Nanobody mutations at the surface of an Actinomycetes phospholipase

The surface covered by the binder, a nanobody, is a patch of strands and adjoining loops on a phospholipase from Actinomycetes. All structures and outcomes described here are computational predictions, untested by experiment.

Target sequence: MTEHHHHYGTSEPGSVILELGEGIGALVLDAPPDLAGQEIEISPSEGGPRTHSMVRERHTGVRTVYAAVYPVLAAGDYVVWRQDGSQAGQVTIRGGQASRFRWPEVTPAGLA

Starting nanobody: QVQLVESGGGLVQAGDSLRLSCAASGRPLKFLMVGWFRQAPGKERERVASIIPQFDVTDYADSVKGRFTISRDNAKRTLYLQMNTLKPEDTAVYYCAAIRSATNTYWGQGTQVTVSS

Modelled complex:
């Protein structure tokens, strides 16, 4: 039996993706430098346990950025949480794709 | 119809360096993630280092951060893992992986790295 091609495929036994189950994607969460070293929590919008990743300095070729990376997430809609428990935003994770979320810039101090 | 072949493993002493290579052949597909995984005897396979090609973003397991560097050469269709300051706990079979979707993942056959004191 020839190994899988997308056109012929049934999944092989023992594939790491079979062990993870449903569709998976990844999230790159861009953050300002002042969040470096902080854990950023996200959770499914319909409810469920939170997961987290630390904001770290990362290199993207010629640039240095600060980001938290969630390399394997079940596809679905997620809430991104601030440290104070409020929502920073929402992001949709699509199977087979990486998504990007940009941390909201600045909450103005008493001014819009 | 992608094939991955790892090379560069071997027996080294603690503190040594090694560079692993993973050459891809077959159809040039786009992947969600490419990376290196390892499995020590009696343990679960763990992710060591990865690149999300869409954004060219790297990520590392805490146990290897600062010592290992993942890189790639797209023209040669090759993924690398530079492993510096090796420790006996880095002993494992190292696998190259390219993940396209939940049901479409490609693995190499692995290369053994053994680090003695």
């Amino acid at each position: 039996m020839t190994e899988h091609h997308h056109h012929y495929g049934t999944s092989e036994p023992g594939s790491v993706i079979l062990e993870l189950g449903e569709g998976i994607g990844a999230l790159v969460l861009d953050a300002p430098p002042d969040l470096a070293g902080q854990e950023i929590e996200i959770s499914p919008s319909e409810g469920g346990p939170r997961t987290h990743s630390m904001v770290r300095e990362r290199h993207t070729g010629v640039r240095t950025v600060y980001a938290a990376v969630y390399p394997v997430l079940a596809a679905g809609d997620y809430v991104v949480w601030r440290q104070d428990g409020s929502q920073a935003g929402q992001v949709t994770i699509r199977g087979g794709q990486a998504s990007r979320f940009r941390w909201p810039e600045v909450t103005p101090a008493g001014l819009a | 119809q992608v094939q991955l072949v790892e090379s560069g493993g071997g027996l080294v002493q603690a503190g040594d360096s090694l560079r692993l290579s993973c050459a891809a052949s077959g159809r040039p597909l786009k992947f969600l993630m490419v990376g290196w995984f390892r499995q020590a005897p009696g343990k679960e396979r763990e992710r060591v280092a990865s690149i999300i090609p869409q954004f060219d973003v790297t990520d590392y397991a805490d146990s290897v951060k600062g010592r290992f560097t993942i890189s790639r050469d797209n023209a040669k269709r090759t993924l690398y893992l530079q492993m510096n300051t090796l420790k006996p706990e880095d002993t494992a079979v190292y696998y190259c992986a390219a993940i396209r979707s939940a049901t479409n993942t490609y693995w190499g056959q692995g290369t053994q790295v053994t680090v003695s004191s």

Numbering runs sequentially along each chain. At the start, binder L32 in CDR1 lies against target I24 to A26 and G96 to A98, while I52, F55 and V57 in CDR2 cover the nonpolar target residues A26, V28 and A98. Binder D59 and D62 form salt bridges with target R58 and R56, respectively. Each mutant is made from, and compared with, the best design so far, called the incumbent.

1. I52L/F55L/T58E, all in CDR2, ranks lower than the starting design. Beforehand, I52 rests on target A26, F55 spans target V28 and A98 to R100, and the T58 backbone hydrogen-bonds to target R58. The mutant cannot be placed reliably, so its contacts offer no explanation.

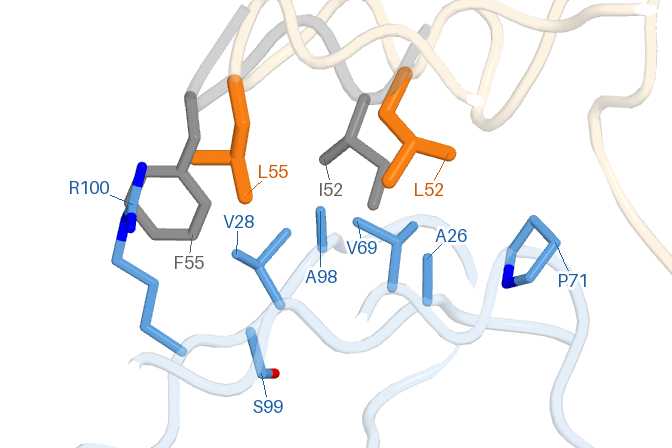
F55L and I52L near target A26, V28 and A98, with old side chains gray, new ones orange and target residues blue. These views use one predicted model apiece and draw its polar contacts as dashes; only those that persist from model to model count as bonds in the text.

2. S50Y/F55L/S101G increases predicted affinity and becomes the incumbent. In CDR2, Y50 reaches target V69 and P71, where serine had no stable contact, and L55 retains target V28 and A98. In CDR3, G101 forms a backbone-to-backbone hydrogen bond with target I24, perhaps helped by glycine's flexibility. The pose shifts, and binder I99 leaves target I17. No single mutation can be credited.

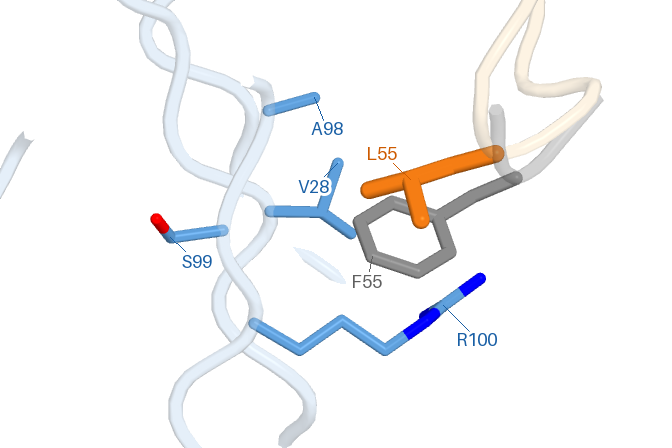
F55L beside target V28, A98, S99 and R100.

3. I52L alone is strongly disfavored by the calculation. In the incumbent, this CDR2 isoleucine only grazes target A26, V69 and A98. Leucine branches farther from the backbone and may fit these particular surroundings poorly, but there is no dependable pose to confirm that.

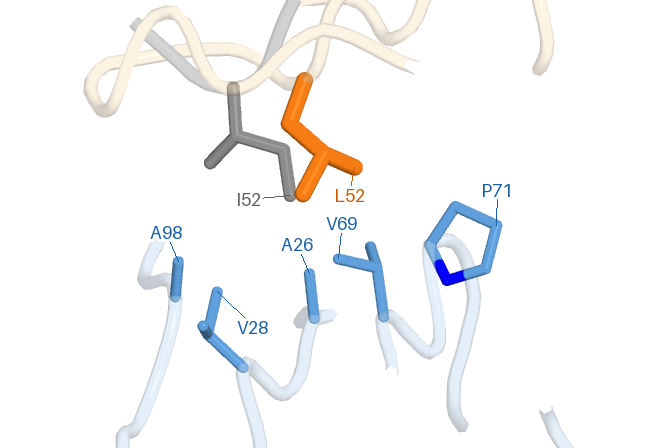
I52L among target A26, V28, V69 and A98.

4. With Y50V/G101Y/T103K, computed binding goes down sharply, and the binder's placement becomes uncertain. Valine may be too short to replace the CDR2 tyrosine on target V69 and P71, while a bulky residue at binder position 101 could disturb the backbone bond to target I24. T103, also in CDR3, had only brushed target I17.

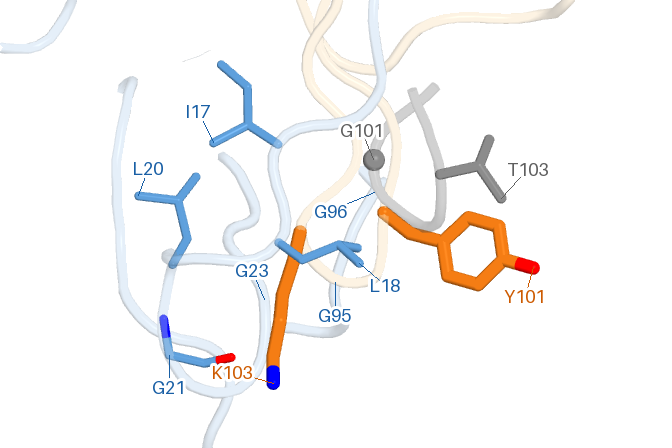
G101Y and T103K near target I17, G23 and G96.

5. L32G/R100S/G101V ranks far lower and yields no trustworthy pose. Glycine removes the CDR1 side chain that bridges the target segments around G25 and Q97, a plausible cost. In CDR3, valine may hinder the backbone bond to target I24, whereas binder R100 had little contact to lose.

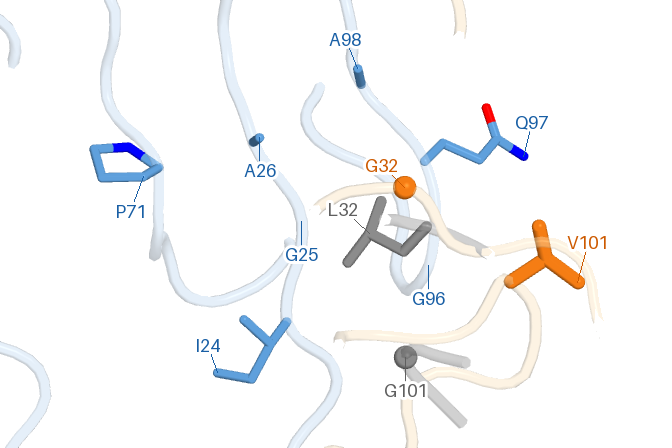
L32G and G101V with target I24 to A26 and G96 to A98.

6. For Q54D in CDR2, predicted affinity decreases greatly. Glutamine hydrogen-bonds to the backbone of target G96 and A98 and leans against A98. The mutant's position is unresolved, but aspartate is shorter, charged and lacks the amide donor, so it probably cannot reproduce those bonds.

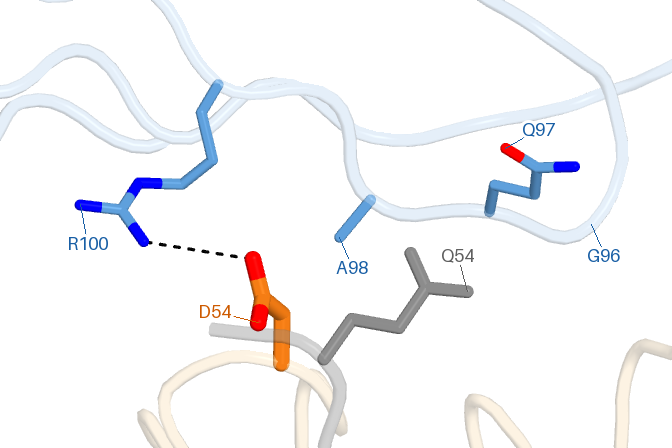
Q54D beside target G96, Q97 and A98.

7. Q54G also sends computed binding steeply down, leaving no reliable pose. Glycine has no side chain to offer the backbone of target G96 and A98. Together with Q54D, this suggests that losing the glutamine is costly whether or not a charge is introduced.

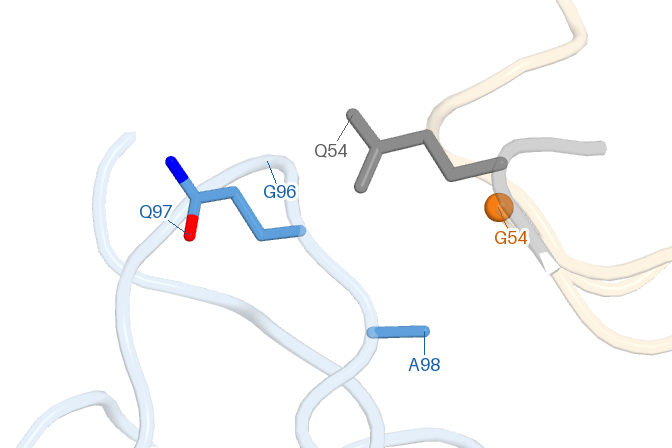
Q54G facing target G96, Q97 and A98.

8. D59S, in CDR2, is heavily disfavored. Aspartate pairs with target R58, and neutral serine cannot form that salt bridge. Although the mutant has no settled placement, this isolated change points to the charge pair as an important anchor.

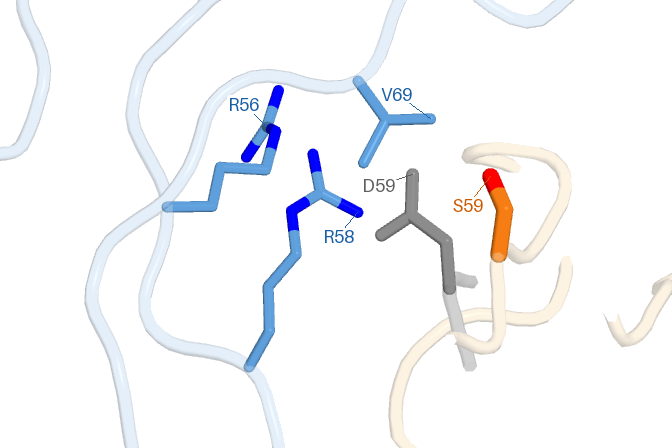
D59S near target R56, R58 and V69.

9. With Y50I/Q54L/V57L, the modelled interface deteriorates severely and no clear pose emerges. CDR2 loses the ring on target V69 and P71 and the amide bonded to target G96 and A98, while the side chain on target V28 grows. Nonpolar leucine presumably cannot compensate for those hydrogen bonds, though the effects are not separable.

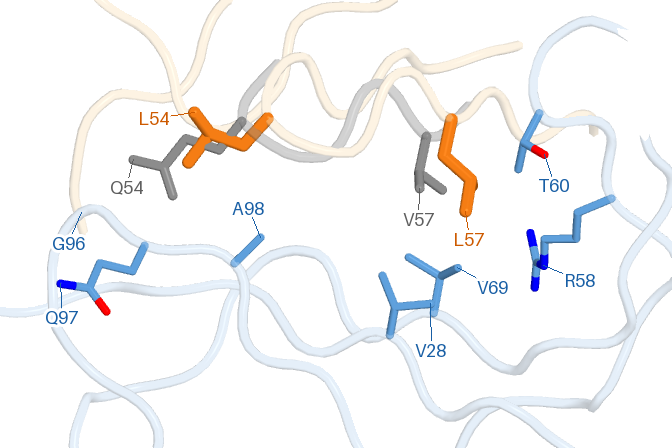
V57L and Q54L with target V28, G96 and A98.

10. L55E/D59W/T103D ranks far below the incumbent, with its docking uncertain. In CDR2, glutamate brings charge to a position facing nonpolar target V28 and A98, and tryptophan removes the acidic partner of target R58. Either could be costly. T103 in CDR3 had been marginal to the interface.

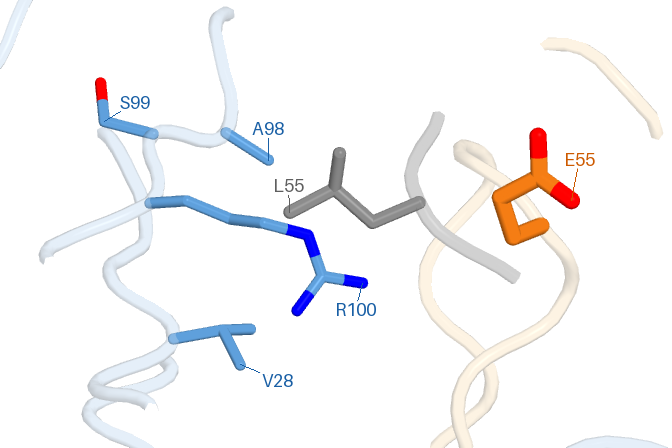
L55E, laid onto the incumbent's pose, near target V28 and A98.

11. V57M decreases predicted affinity. The compact CDR2 valine sits against target V28, and a longer, more flexible methionine may fit there less neatly. The mutant's pose is too doubtful to show where it goes.

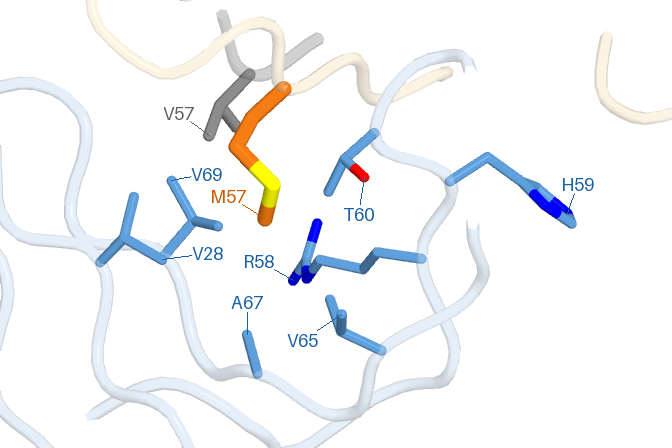
V57M among target V28, R58, A67 and V69.

12. T105D, in CDR3, greatly increases predicted affinity and is carried forward. Neither threonine nor aspartate makes a persistent target contact here. Elsewhere, binder Q54 gains packing against target Q97, but the contacts do not explain an effect this large.

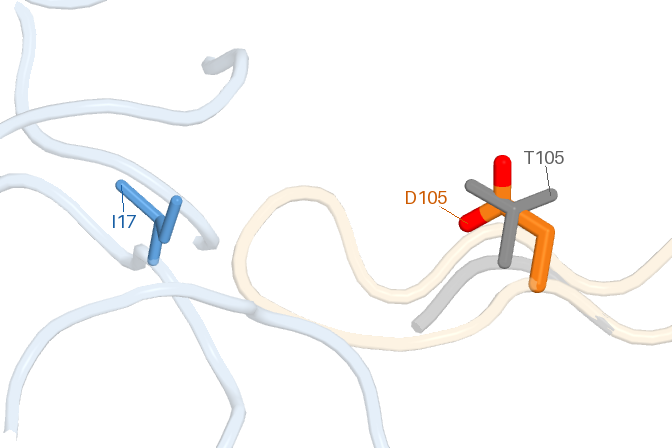
T105D shown with target I17.

13. For L55M/R100W/G101Q/T103H, computed binding goes down markedly. The pose shifts, with M55 in CDR2 extending to target S99 and R100. In CDR3, W100 finds no steady partner, H103 skims the target, and Q101 lacks the backbone bond to target I24, which binder A102 now touches. Binder L32 also loses target G96 and A98, and framework R47 loses target P71. These losses apparently outweigh the added packing.

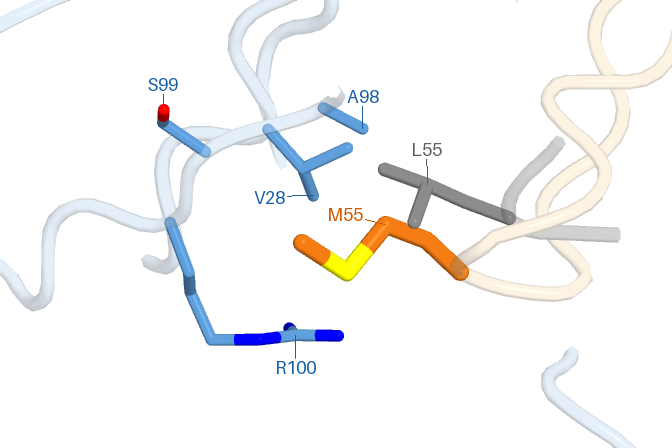
L55M beside target V28, A98, S99 and R100.

14. L55S/V57Y/D59Y/R100S is strongly disfavored and cannot be positioned with confidence. The CDR2 side chains on target V28 become small and polar in one case and bulky in the other, and the acid facing target R58 disappears. That last loss could suffice, judging from D59S.

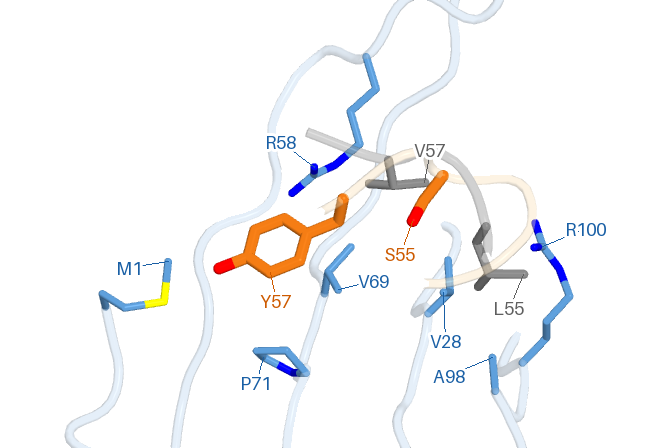
V57Y and L55S near target V28, R58 and A98.

15. L32Y/L55W/A102T, spanning all three CDRs, makes the modelled interface deteriorate sharply. Both leucines had rested on target A98 and its neighbors, where large aromatic rings may not fit, while A102 had lightly touched target G95 and G96. Without a credible pose, crowding remains a conjecture.

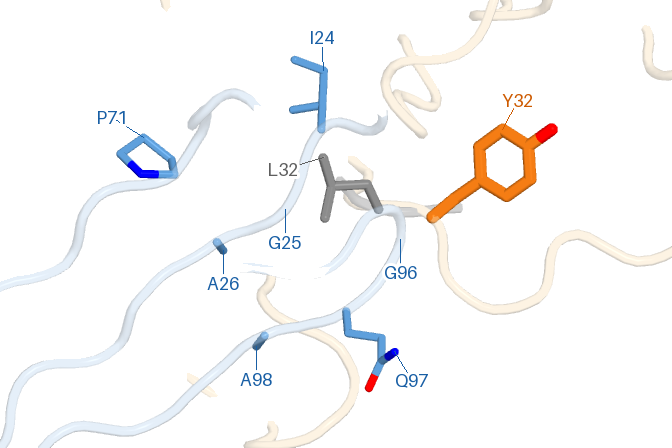
L32Y with target I24 to A26 and G96 to A98.

16. Y50S/I52L/G101S ranks much lower. In a shifted pose, L52 meets target A26, but the restored serines give up the firm CDR2 packing on target V69 and P71 and the CDR3 backbone bond to target I24. Binder L32 and Q54 lose packing too. This supports a role for Y50, G101 or both.

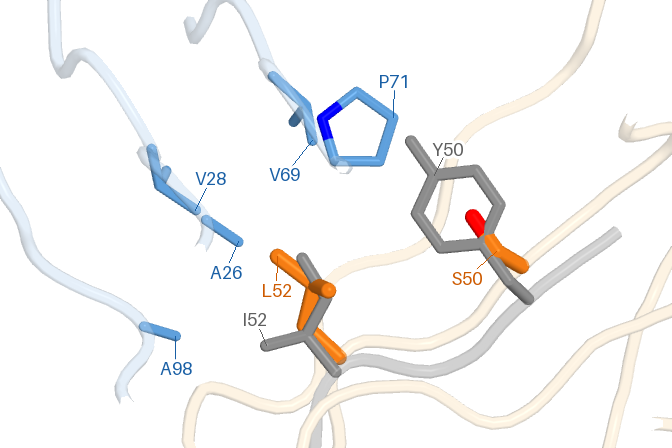
I52L and Y50S near target A26, V69 and P71.

17. I52L/P53V/T58E/A102T is favored by the calculation, and all four mutations enter the incumbent. In CDR2, L52 settles against target A26, V53 makes no lasting contact, and E58 keeps the backbone bond to target R58. In CDR3, T102 meets target G95 more fully than alanine did. Binder M33 gains target P71, while L32 and Q54 lose packing on target A26 and A98, respectively. Since I52L alone ranked far lower, its effect probably depends on the surrounding sequence.

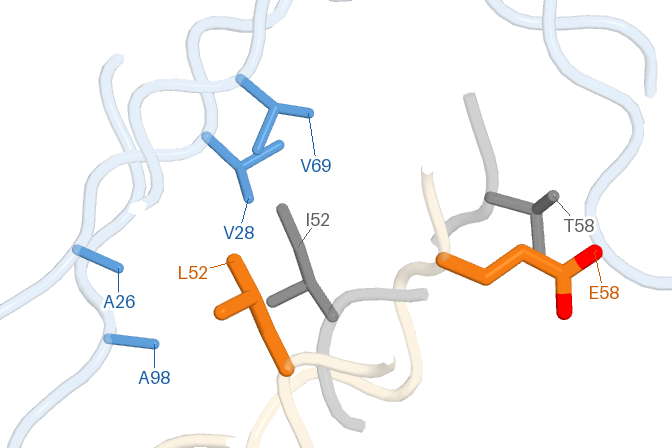
I52L and T58E with target A26, V28, V69 and A98.

18. With L52V, computed binding goes down. The shorter CDR2 side chain only grazes target A26, V69 and A98. Binder L32 regains target A26, but that seems not to make up for the reach of L52.

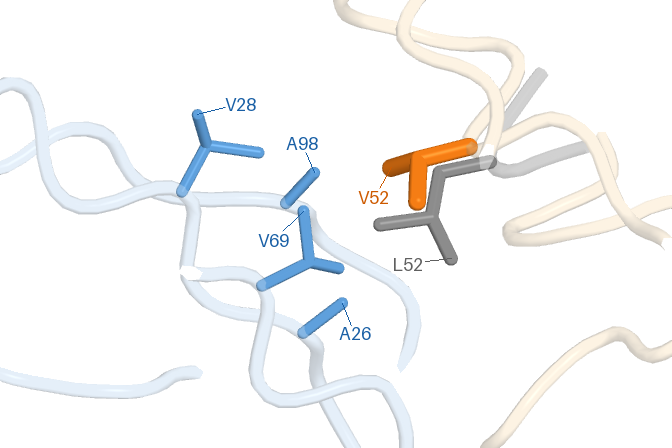
L52V among target A26, V28, V69 and A98.

The best design overall is mutant 17, which carries S50Y/I52L/P53V/F55L/T58E/S101G/A102T/T105D. It ranks far above the starting nanobody, and its interface is predicted with confidence.

Final sequence: QVQLVESGGGLVQAGDSLRLSCAASGRPLKFLMVGWFRQAPGKERERVAYILVQLDVEDYADSVKGRFTISRDNAKRTLYLQMNTLKPEDTAVYYCAAIRGTTNDYWGQGTQVTVSS

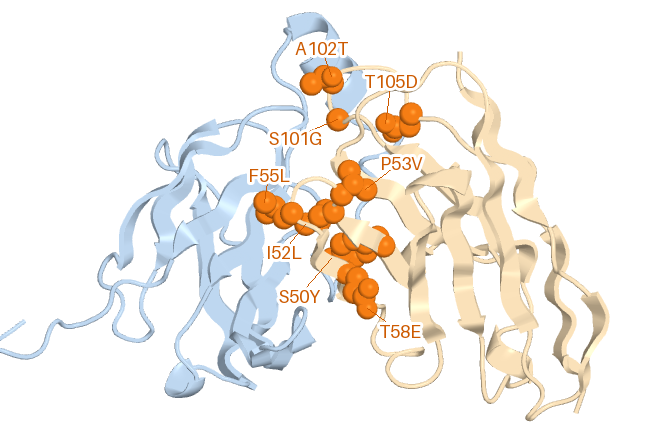
The final complex, with the target pale blue, the binder pale orange and side chains that differ from the start as orange spheres.

Against this target, the predictions favor moderately sized aliphatic side chains over the nonpolar patch: binder L32 between target I24 and Q97, L52 on target A26 in the final context, and L55 and V57 on target V28. The higher-ranked designs also have an aromatic Y50 on target V69 and P71, a glycine at 101 whose backbone bonds to target I24, and T102 on target G95, although none of these three was tested alone.

Single mutations give firmer support to two polar anchors, the Q54 amide on the backbone of target G96 and A98 and the D59 carboxylate on target R58. Framework D62 keeps its salt bridge to target R56, and binder D105 is strongly favored for reasons the contacts leave open. The predictions argue against removing either anchor, lengthening V57 or shortening L52. Less directly, they discourage very small or aromatic residues at binder position 32, polar or bulky ones at 55, and any side chain at 101.